The binder covered a mostly helical surface on an ArsR family transcriptional regulator from Rhizobium. Leucines, methionines and a phenylalanine formed a hydrophobic patch there, bordered by an arginine and a short polar loop of serine and histidine. The starting design, an 81-residue minibinder, laid two helices across this surface.

Target sequence: MPDQATVDRFRVHDAAHYLRNMSHQTRLRIVCVLAGGERSVGELQDALDMPQAAVSQQLAKLRSGGIVTERRTGRQVYYRVIHSETIDLLQMLSGMFPAGDRGRS

Starting binder sequence: SEFEGKTLEELKAEYKEAKESFKFQTELFEEIAKKFKEKEEKGELSPEDRKDYEKALIFVGLILIVLTFIIAELAELIANN

This is the structural model for those sequences.
Amino acid sequence: MPDQATVDRFRVHDAAHYLRNMSHQTRLRIVCVLAGGERSVGELQDALDMPQAAVSQQLAKLRSGGIVTERRTGRQVYYRVIHSETIDLLQMLSGMFPAGDRGRS
Amino acid sequence: SEFEGKTLEELKAEYKEAKESFKFQTELFEEIAKKFKEKEEKGELSPEDRKDYEKALIFVGLILIVLTFIIAELAELIANN
Repeated sequence: MPDQATVDRFRVHDAAHYLRNMSHQTRLRIVCVLAGGERSVGELQDALDMPQAAVSQQLAKLRSGGIVTERRTGRQVYYRVIHSETIDLLQMLSGMFPAGDRGRS
Repeated sequence: SEFEGKTLEELKAEYKEAKESFKFQTELFEEIAKKFKEKEEKGELSPEDRKDYEKALIFVGLILIVLTFIIAELAELIANN
């Protein structure tokens, strides 16, 4: 029977869940901002021009999907992308498009 | 199924979200493919650039495949209610 390393390499359910999570435009925008460095909810609100409740809801989905995690320092909470592979992918995608108004949409 | 126990209204909301994501990802795929073709025609693709474009197209393509299955499942569940 397949060993655990083989099963972990082909965890299709986890891969599909990741891909579905990343498919959503708003969640993709959040992760793109976080690829440039960790941010608080307030900083994400400002960067994306979104209400706090909307940002928090999408962060909860990204966290449950294993895409982002939080770090607490005092009473501040900052979010960051967990895997460097996700960061690399998003930076690669950003570099394929002309500079300009992308951050506005 | 991850849609078990959802109301019809919840299924319709999931369907709308999946369709919007599909449209967004289709547009992204087309943009990446267009830039890839343009650079190839101009002889501006390094081997590393080629790998990057291919990875991006595979990634977005896999997302589109997953969304196709999700949309089809939701459409069937909605039609059967």

All structures here were computed, and each change in binding reflects how a structure prediction model scored the interface, not a measurement. Every mutant was made from the baseline, the best design up to that point, and compared with it. Mutations always refer to the binder, and target residues are labelled as such.

## Mutant 1: F24S + L67M

In the starting design, F24 on the binder's first helix rested against target Q25 and L28, while L67 on the second helix touched target S23. The double mutant ranked far lower. It could not be placed reliably on the target. Losing the aromatic ring may have removed important packing, but the effects of the two mutations could not be separated.

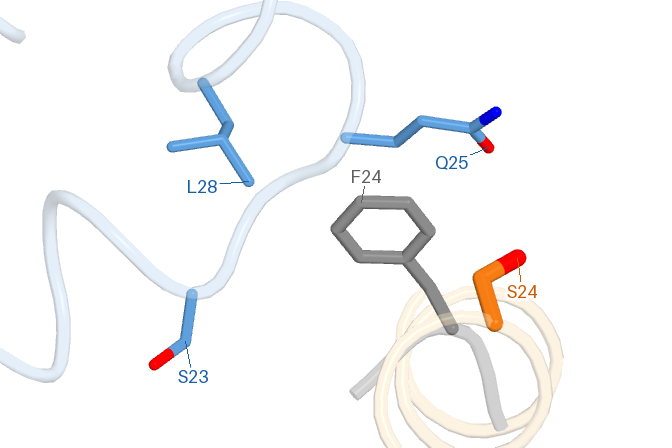
F24S with target S23, Q25 and L28, showing the old side chain in gray, the new one in orange and target residues in blue. Each close-up shows one of several predicted models, with close polar atoms joined by dashes; some don't hold up in repeat predictions, and the text doesn't count them.

## Mutant 2: L28N + L67Y

Two binder leucines were replaced: L28, which lay against target F97, and L67, beside target S23. Together the mutations were predicted to weaken binding greatly, and no dependable bound structure emerged. A polar amide may be a poor partner for phenylalanine, or tyrosine may have crowded the target's loop.

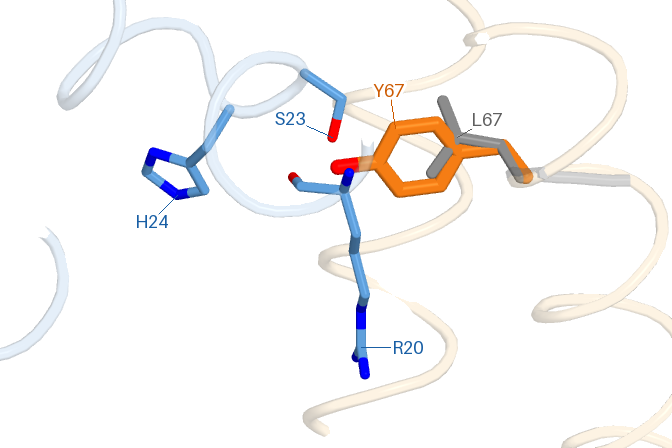
L67Y, overlaid on the baseline pose, with target R20, S23 and H24.

## Mutant 3: I32V

Binder I32, on the first helix, contacted target F97. Shortening it to valine left predicted binding about the same, and the mutation was not kept. Valine still reached target F97, suggesting that the extra methyl group of isoleucine added little.

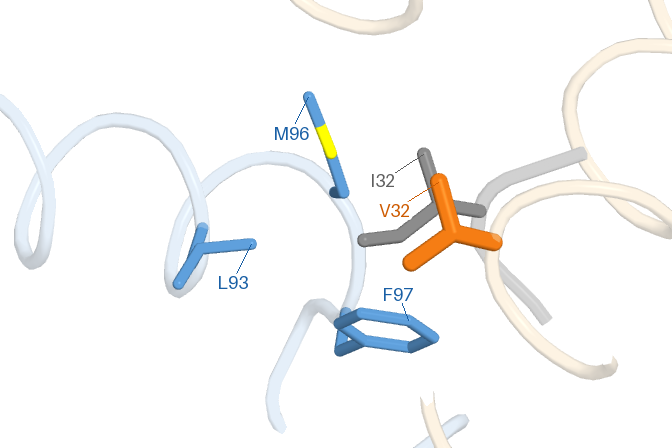
I32V beside target L93, M96 and F97.

## Mutant 4: F24K

Lysine replaced binder F24, whose ring lay on target Q25 and L28. This mutant was predicted to bind far more weakly, and its position on the target became uncertain. A flexible, charged side chain probably could not stand in for a flat hydrophobic ring. With no second mutation involved, the result pointed to F24 itself as important.

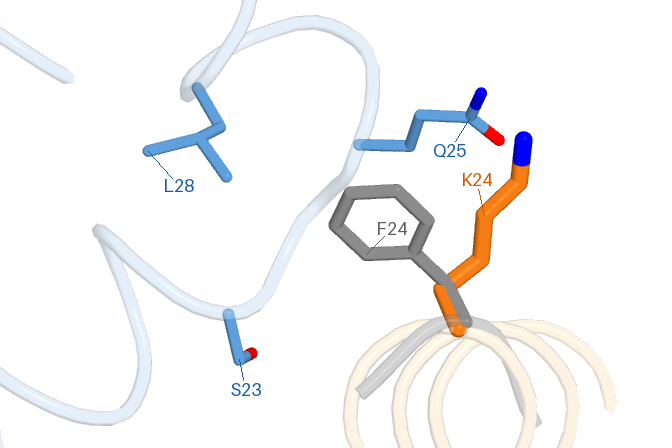
F24K, superimposed on the baseline pose, with target S23, Q25 and L28.

## Mutant 5: Q25F + L62G

Binder Q25, on the first helix, touched target S23 and hydrogen-bonded to its backbone. L62, on the second helix, only grazed target L19. The pair was predicted to boost binding greatly, and this mutant became the baseline.

F25 gave up the hydrogen bond but spread across target S23, H24, Q25 and L28, while G62 remained marginal to the interface. Nearby, binder S21 traded its contact with target S23 for a hydrogen bond to the backbone of target Q25. Binder E17 now hydrogen-bonded to target H24 instead of packing against it and lost a salt bridge to target R27, while binder E14 gained one to target K61. The ring's broad coverage was a plausible source of the gain, although neither mutation was tested alone.

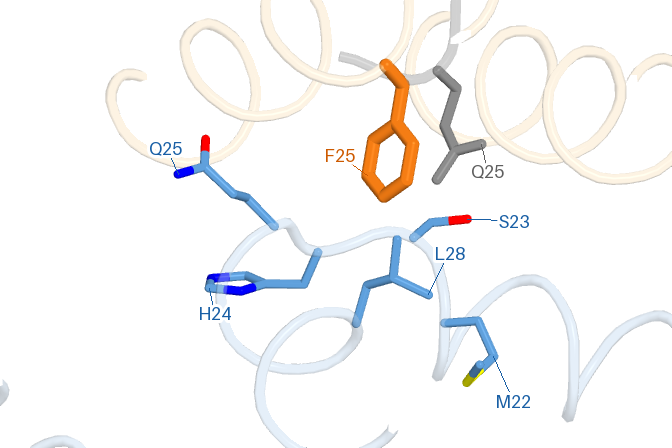
Q25F with target M22, S23, H24, Q25 and L28.

## Mutant 6: A56W

On the second helix, the small binder residue A56 sat against target M96. With tryptophan there, the design was far inferior by the score and had no well-defined binding mode. The alanine probably allowed a close approach that left no room for an indole ring.

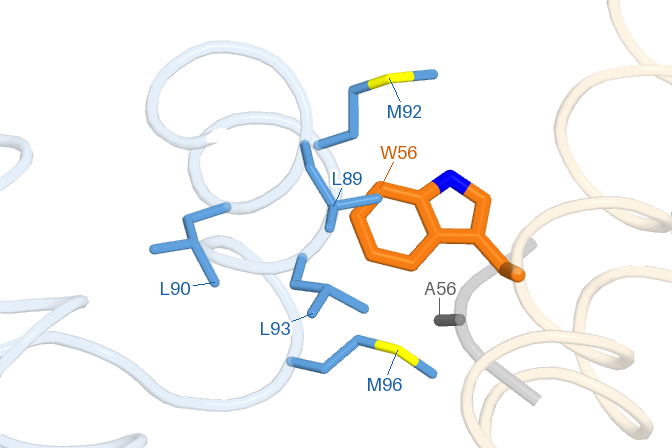
A56W near target L89, L90, M92, L93 and M96.

## Mutant 7: S21Y

Binder S21, which hydrogen-bonded to the backbone of target Q25, became tyrosine. The mutation was predicted to diminish binding sharply, and the modelled complex was too uncertain for contacts to be assigned. Tyrosine also has a hydroxyl, but its bulky ring probably held that group too far out to make the same bond.

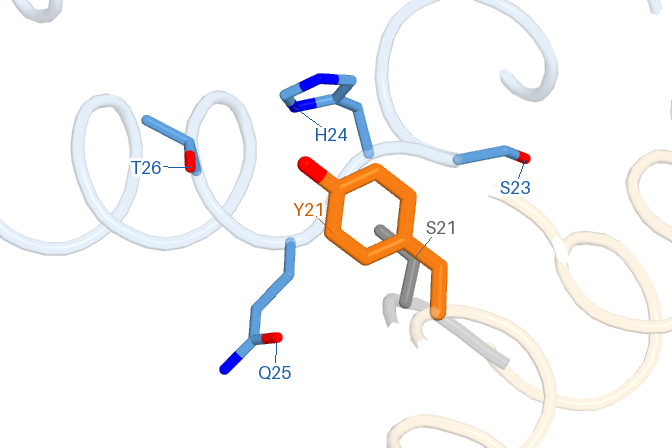
S21Y alongside target S23, H24, Q25 and T26.

## Mutant 8: Y53R + L67K

Both mutations lay on the binder's second helix, where Y53 met target M96 and L67 met target S23. The mutant ranked far below the baseline and found no reliable position on the target. Two new positive charges may have been costly to bury against uncharged partners, though either mutation could have caused most of the loss.

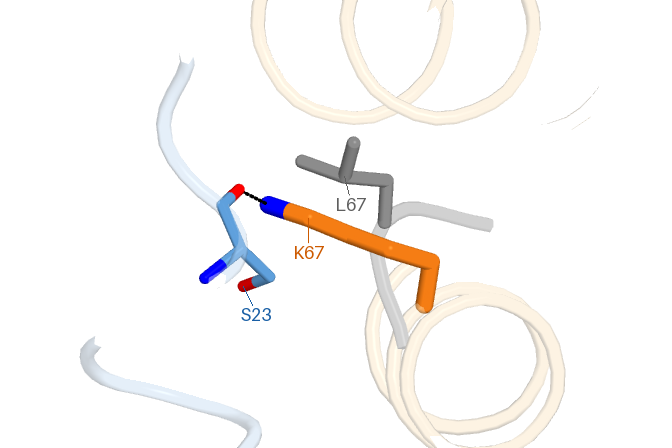
L67K next to target S23.

## Mutant 9: F59D

Aspartate replaced binder F59, which reached from the second helix to target L19, M22, L28, L89 and L93. Much weaker binding was predicted, with no trustworthy arrangement of the two chains. The likely reason was that a short, charged side chain both left this hydrophobic pocket unfilled and found nothing there to offset its charge.

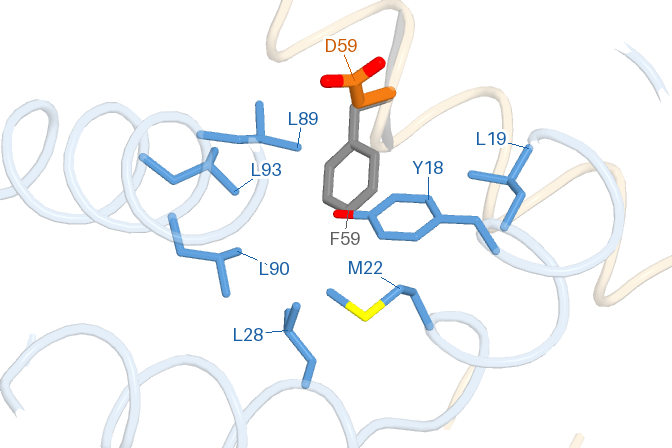
F59D, overlaid on the baseline pose, with target Y18, L19, M22, L28, L89, L90 and L93.

## Mutant 10: E2W

E2, in the binder's N-terminal loop, formed a salt bridge with target R20. The tryptophan mutant was inferior by the score. Its ring still lay against target R20, but that contact apparently did not make up for the lost pairing of charges.

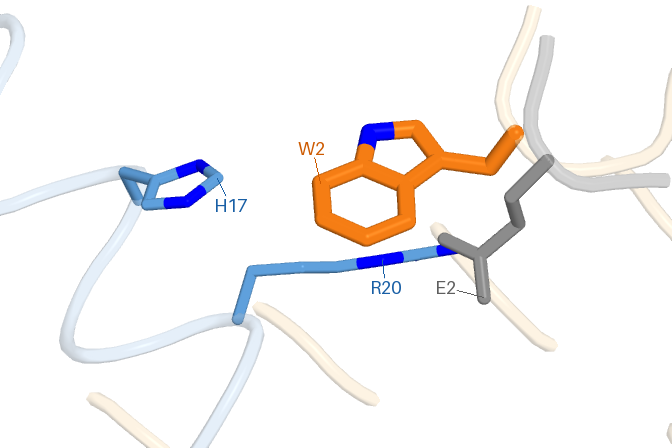
E2W with target H17 and R20.

## Mutant 11: E31W

Binder E31, on the first helix, leaned on target F97 and R104 and formed a salt bridge with the latter. Tryptophan here was predicted to weaken binding severely. W31 contacted target M96 instead, while binder I32 lost target F97, binder K35 lost target M96, and the bridge from binder E14 to target K61 disappeared. Besides removing a charge, the large ring seemed to have disturbed its neighbours' packing.

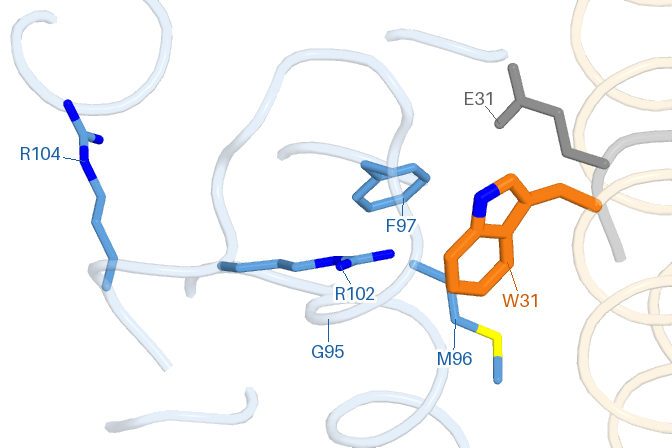
E31W among target G95, M96, F97, R102 and R104.

## Mutant 12: F25W

Binder F25, spanning target S23, H24, Q25 and L28, was enlarged to tryptophan. The result ranked much lower. W25 kept target S23 and L28 and hydrogen-bonded to the serine's backbone, but no longer touched target H24 or Q25. Binder S21 and F24 also lost their contacts with target Q25. Farther away, binder E2 gained a salt bridge to target R27 as binder E14 lost its bridge to target K61. The indole was probably too large to settle against the loop as phenylalanine had.

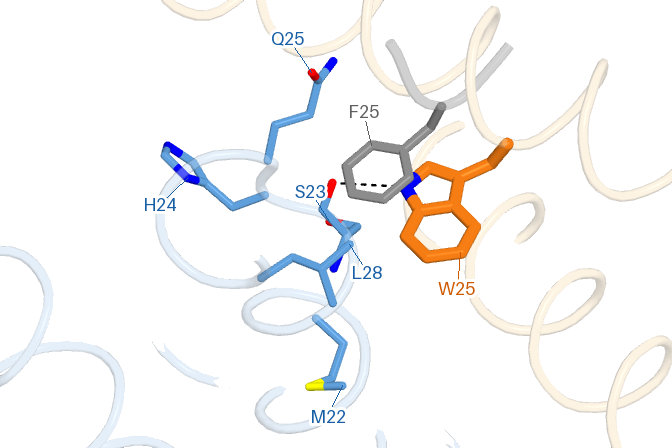
F25W against target M22, S23, H24, Q25 and L28.

## Mutant 13: S21N

Asparagine took the place of binder S21, the hydrogen-bond partner of the target Q25 backbone. This mutant was predicted to bind more tightly and became the baseline. N21 preserved the bond and added packing against target H24. Binder E17 also packed against that histidine, and binder F59 reached target L90, although the bridge from binder E14 to target K61 was lost. Asparagine seemed to offer useful extra reach without the bulk of tyrosine.

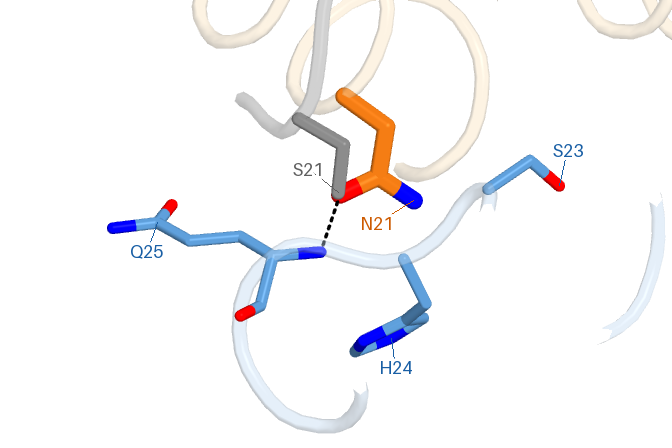
S21N beside target S23, H24 and Q25.

## Mutant 14: I70V

Binder I70, on the second helix, lay against target R20. Trimming it to valine was predicted to strengthen binding, and the mutation was carried forward. V70 still touched target R20, and the only other difference was that binder F25 no longer contacted target Q25. These contacts did not explain the gain.

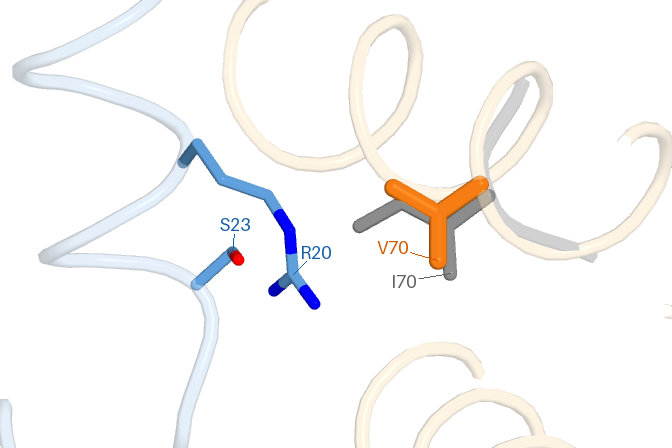
I70V with target R20 and S23.

## Mutant 15: D52Q

Binder D52, which touched target M92 from the second helix, became glutamine. The mutant ranked about level with the baseline and was not adopted. Q52 kept that contact and hydrogen-bonded to the backbone of target D88. Binder N21 gained a bond to the target S23 backbone, and binder F24 reached target F97 and P98, but binder E31, I32 and K35 all lost target F97. The gains and losses may have cancelled.

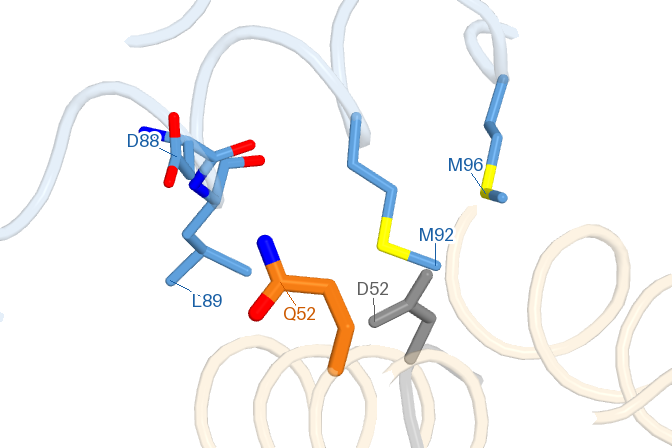
D52Q near target D88, L89, M92 and M96.

## Mutant 16: F59I

Isoleucine replaced binder F59, which now contacted target L19, M22, L28, L89 and L90. The change was predicted to diminish binding greatly. Of those five partners, I59 retained only target L89, while binder I32 picked up target M96. Together with F59D, this suggested that the pocket needed the ring's size and shape as well as its hydrophobicity.

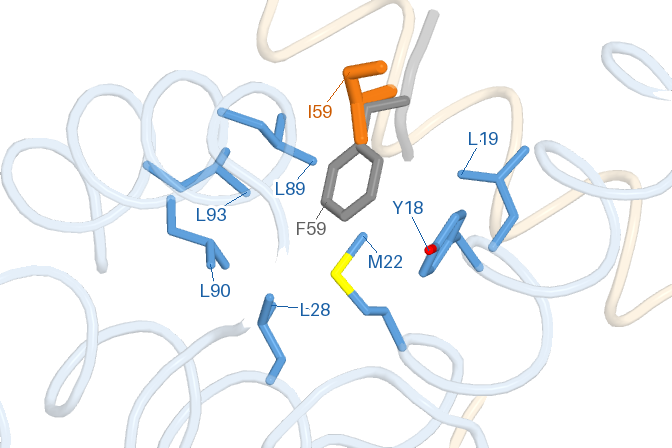
F59I with target Y18, L19, M22, L28, L89, L90 and L93.

## Mutant 17: F25V

Binder F25, at this stage touching target S23, H24 and L28, was reduced to valine. By the score, this mutant was far inferior. V25 made no consistent contact with the target, and binder E31, I32 and K35 lost target F97. New contacts from binder N21, I32 and F59 to target S23, M96 and L93, respectively, did not compensate. Valine was probably too short to reach the loop.

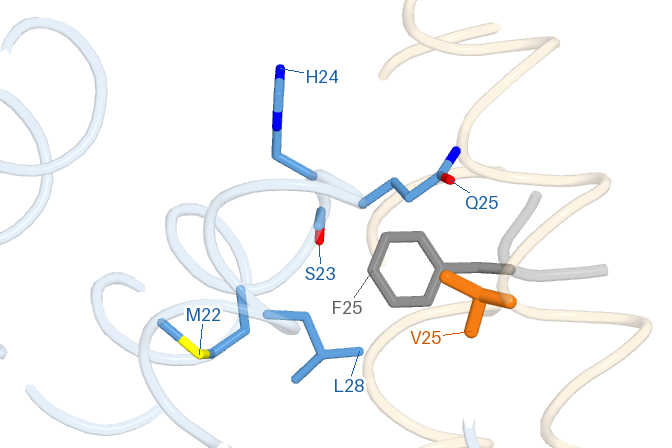
F25V alongside target M22, S23, H24, Q25 and L28.

## Mutant 18: V66I

On the second helix, binder V66 rested on target L19 and R20. Isoleucine was predicted to leave binding essentially unchanged, so valine stayed. I66 held both contacts and added target A16, suggesting that there was room for another methyl group but little benefit from it.

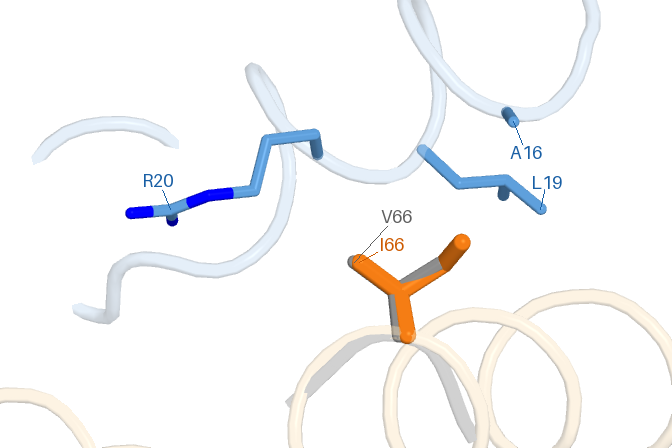
V66I next to target A16, L19 and R20.

## Mutant 19: I32W

Binder I32, then contacting target L93 and F97, became tryptophan. The mutant was predicted to bind more weakly. W32 kept both partners, touched target M96 and hydrogen-bonded to its backbone. Binder A56 gained target M92 and binder F59 gained target L93, but binder E31 and K35 lost target F97, and binder K55 lost target M92. The indole may have made its contacts at the expense of the surrounding fit.

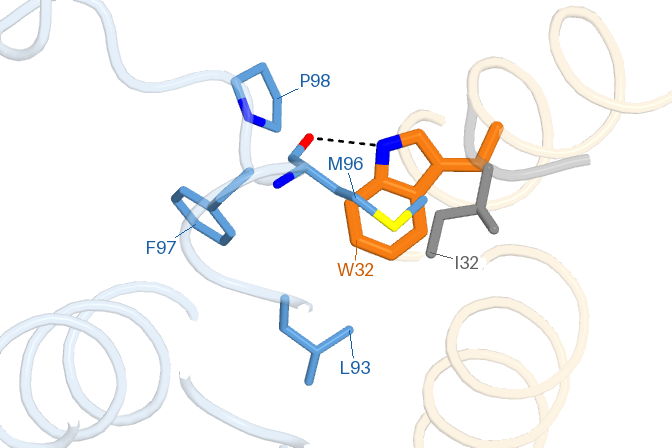
I32W with target L93, M96, F97 and P98.

## The resulting design and what the predictions favored

The best design was mutant 14, carrying S21N + Q25F + L62G + I70V. It ranked far higher than the starting design, and its interface was predicted with confidence.

Final binder sequence: SEFEGKTLEELKAEYKEAKENFKFFTELFEEIAKKFKEKEEKGELSPEDRKDYEKALIFVGGILIVLTFVIAELAELIANN

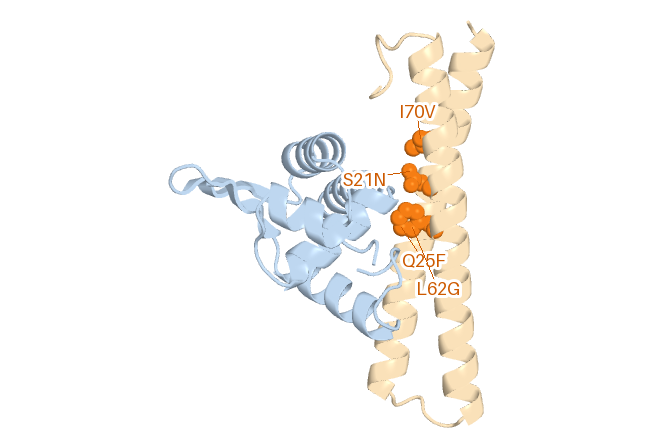
The final complex, with the target in pale blue, the binder in pale orange and side chains that differ from the start as orange spheres.

The predictions favored an interface built on three binder phenylalanines: F59 in the target's leucine and methionine pocket, F25 across target S23, H24 and L28, and F24 beside target Q25. Every replacement of these rings ranked far lower, including smaller hydrophobic residues at 25 and 59 and the larger tryptophan at 25.

At the polar edge, the predictions preferred a compact hydrogen-bonding residue at binder position 21, with asparagine the best tried, and glutamate over tryptophan at position 2, opposite target R20. Modest aliphatic side chains suited the supporting positions: alanine at 56, valine at 70, and either valine or isoleucine at 32 and 66. Position 52 accepted aspartate or glutamine. Binder Y53, L62 and L67 were changed only in double mutants, so their individual roles remained unresolved.

By these predictions, the things to avoid were charges at binder positions 24 and 59 and bulky aromatics at 21, 31, 32 and 56. Tryptophan lowered the ranking wherever it was tried, even when it added a hydrogen bond.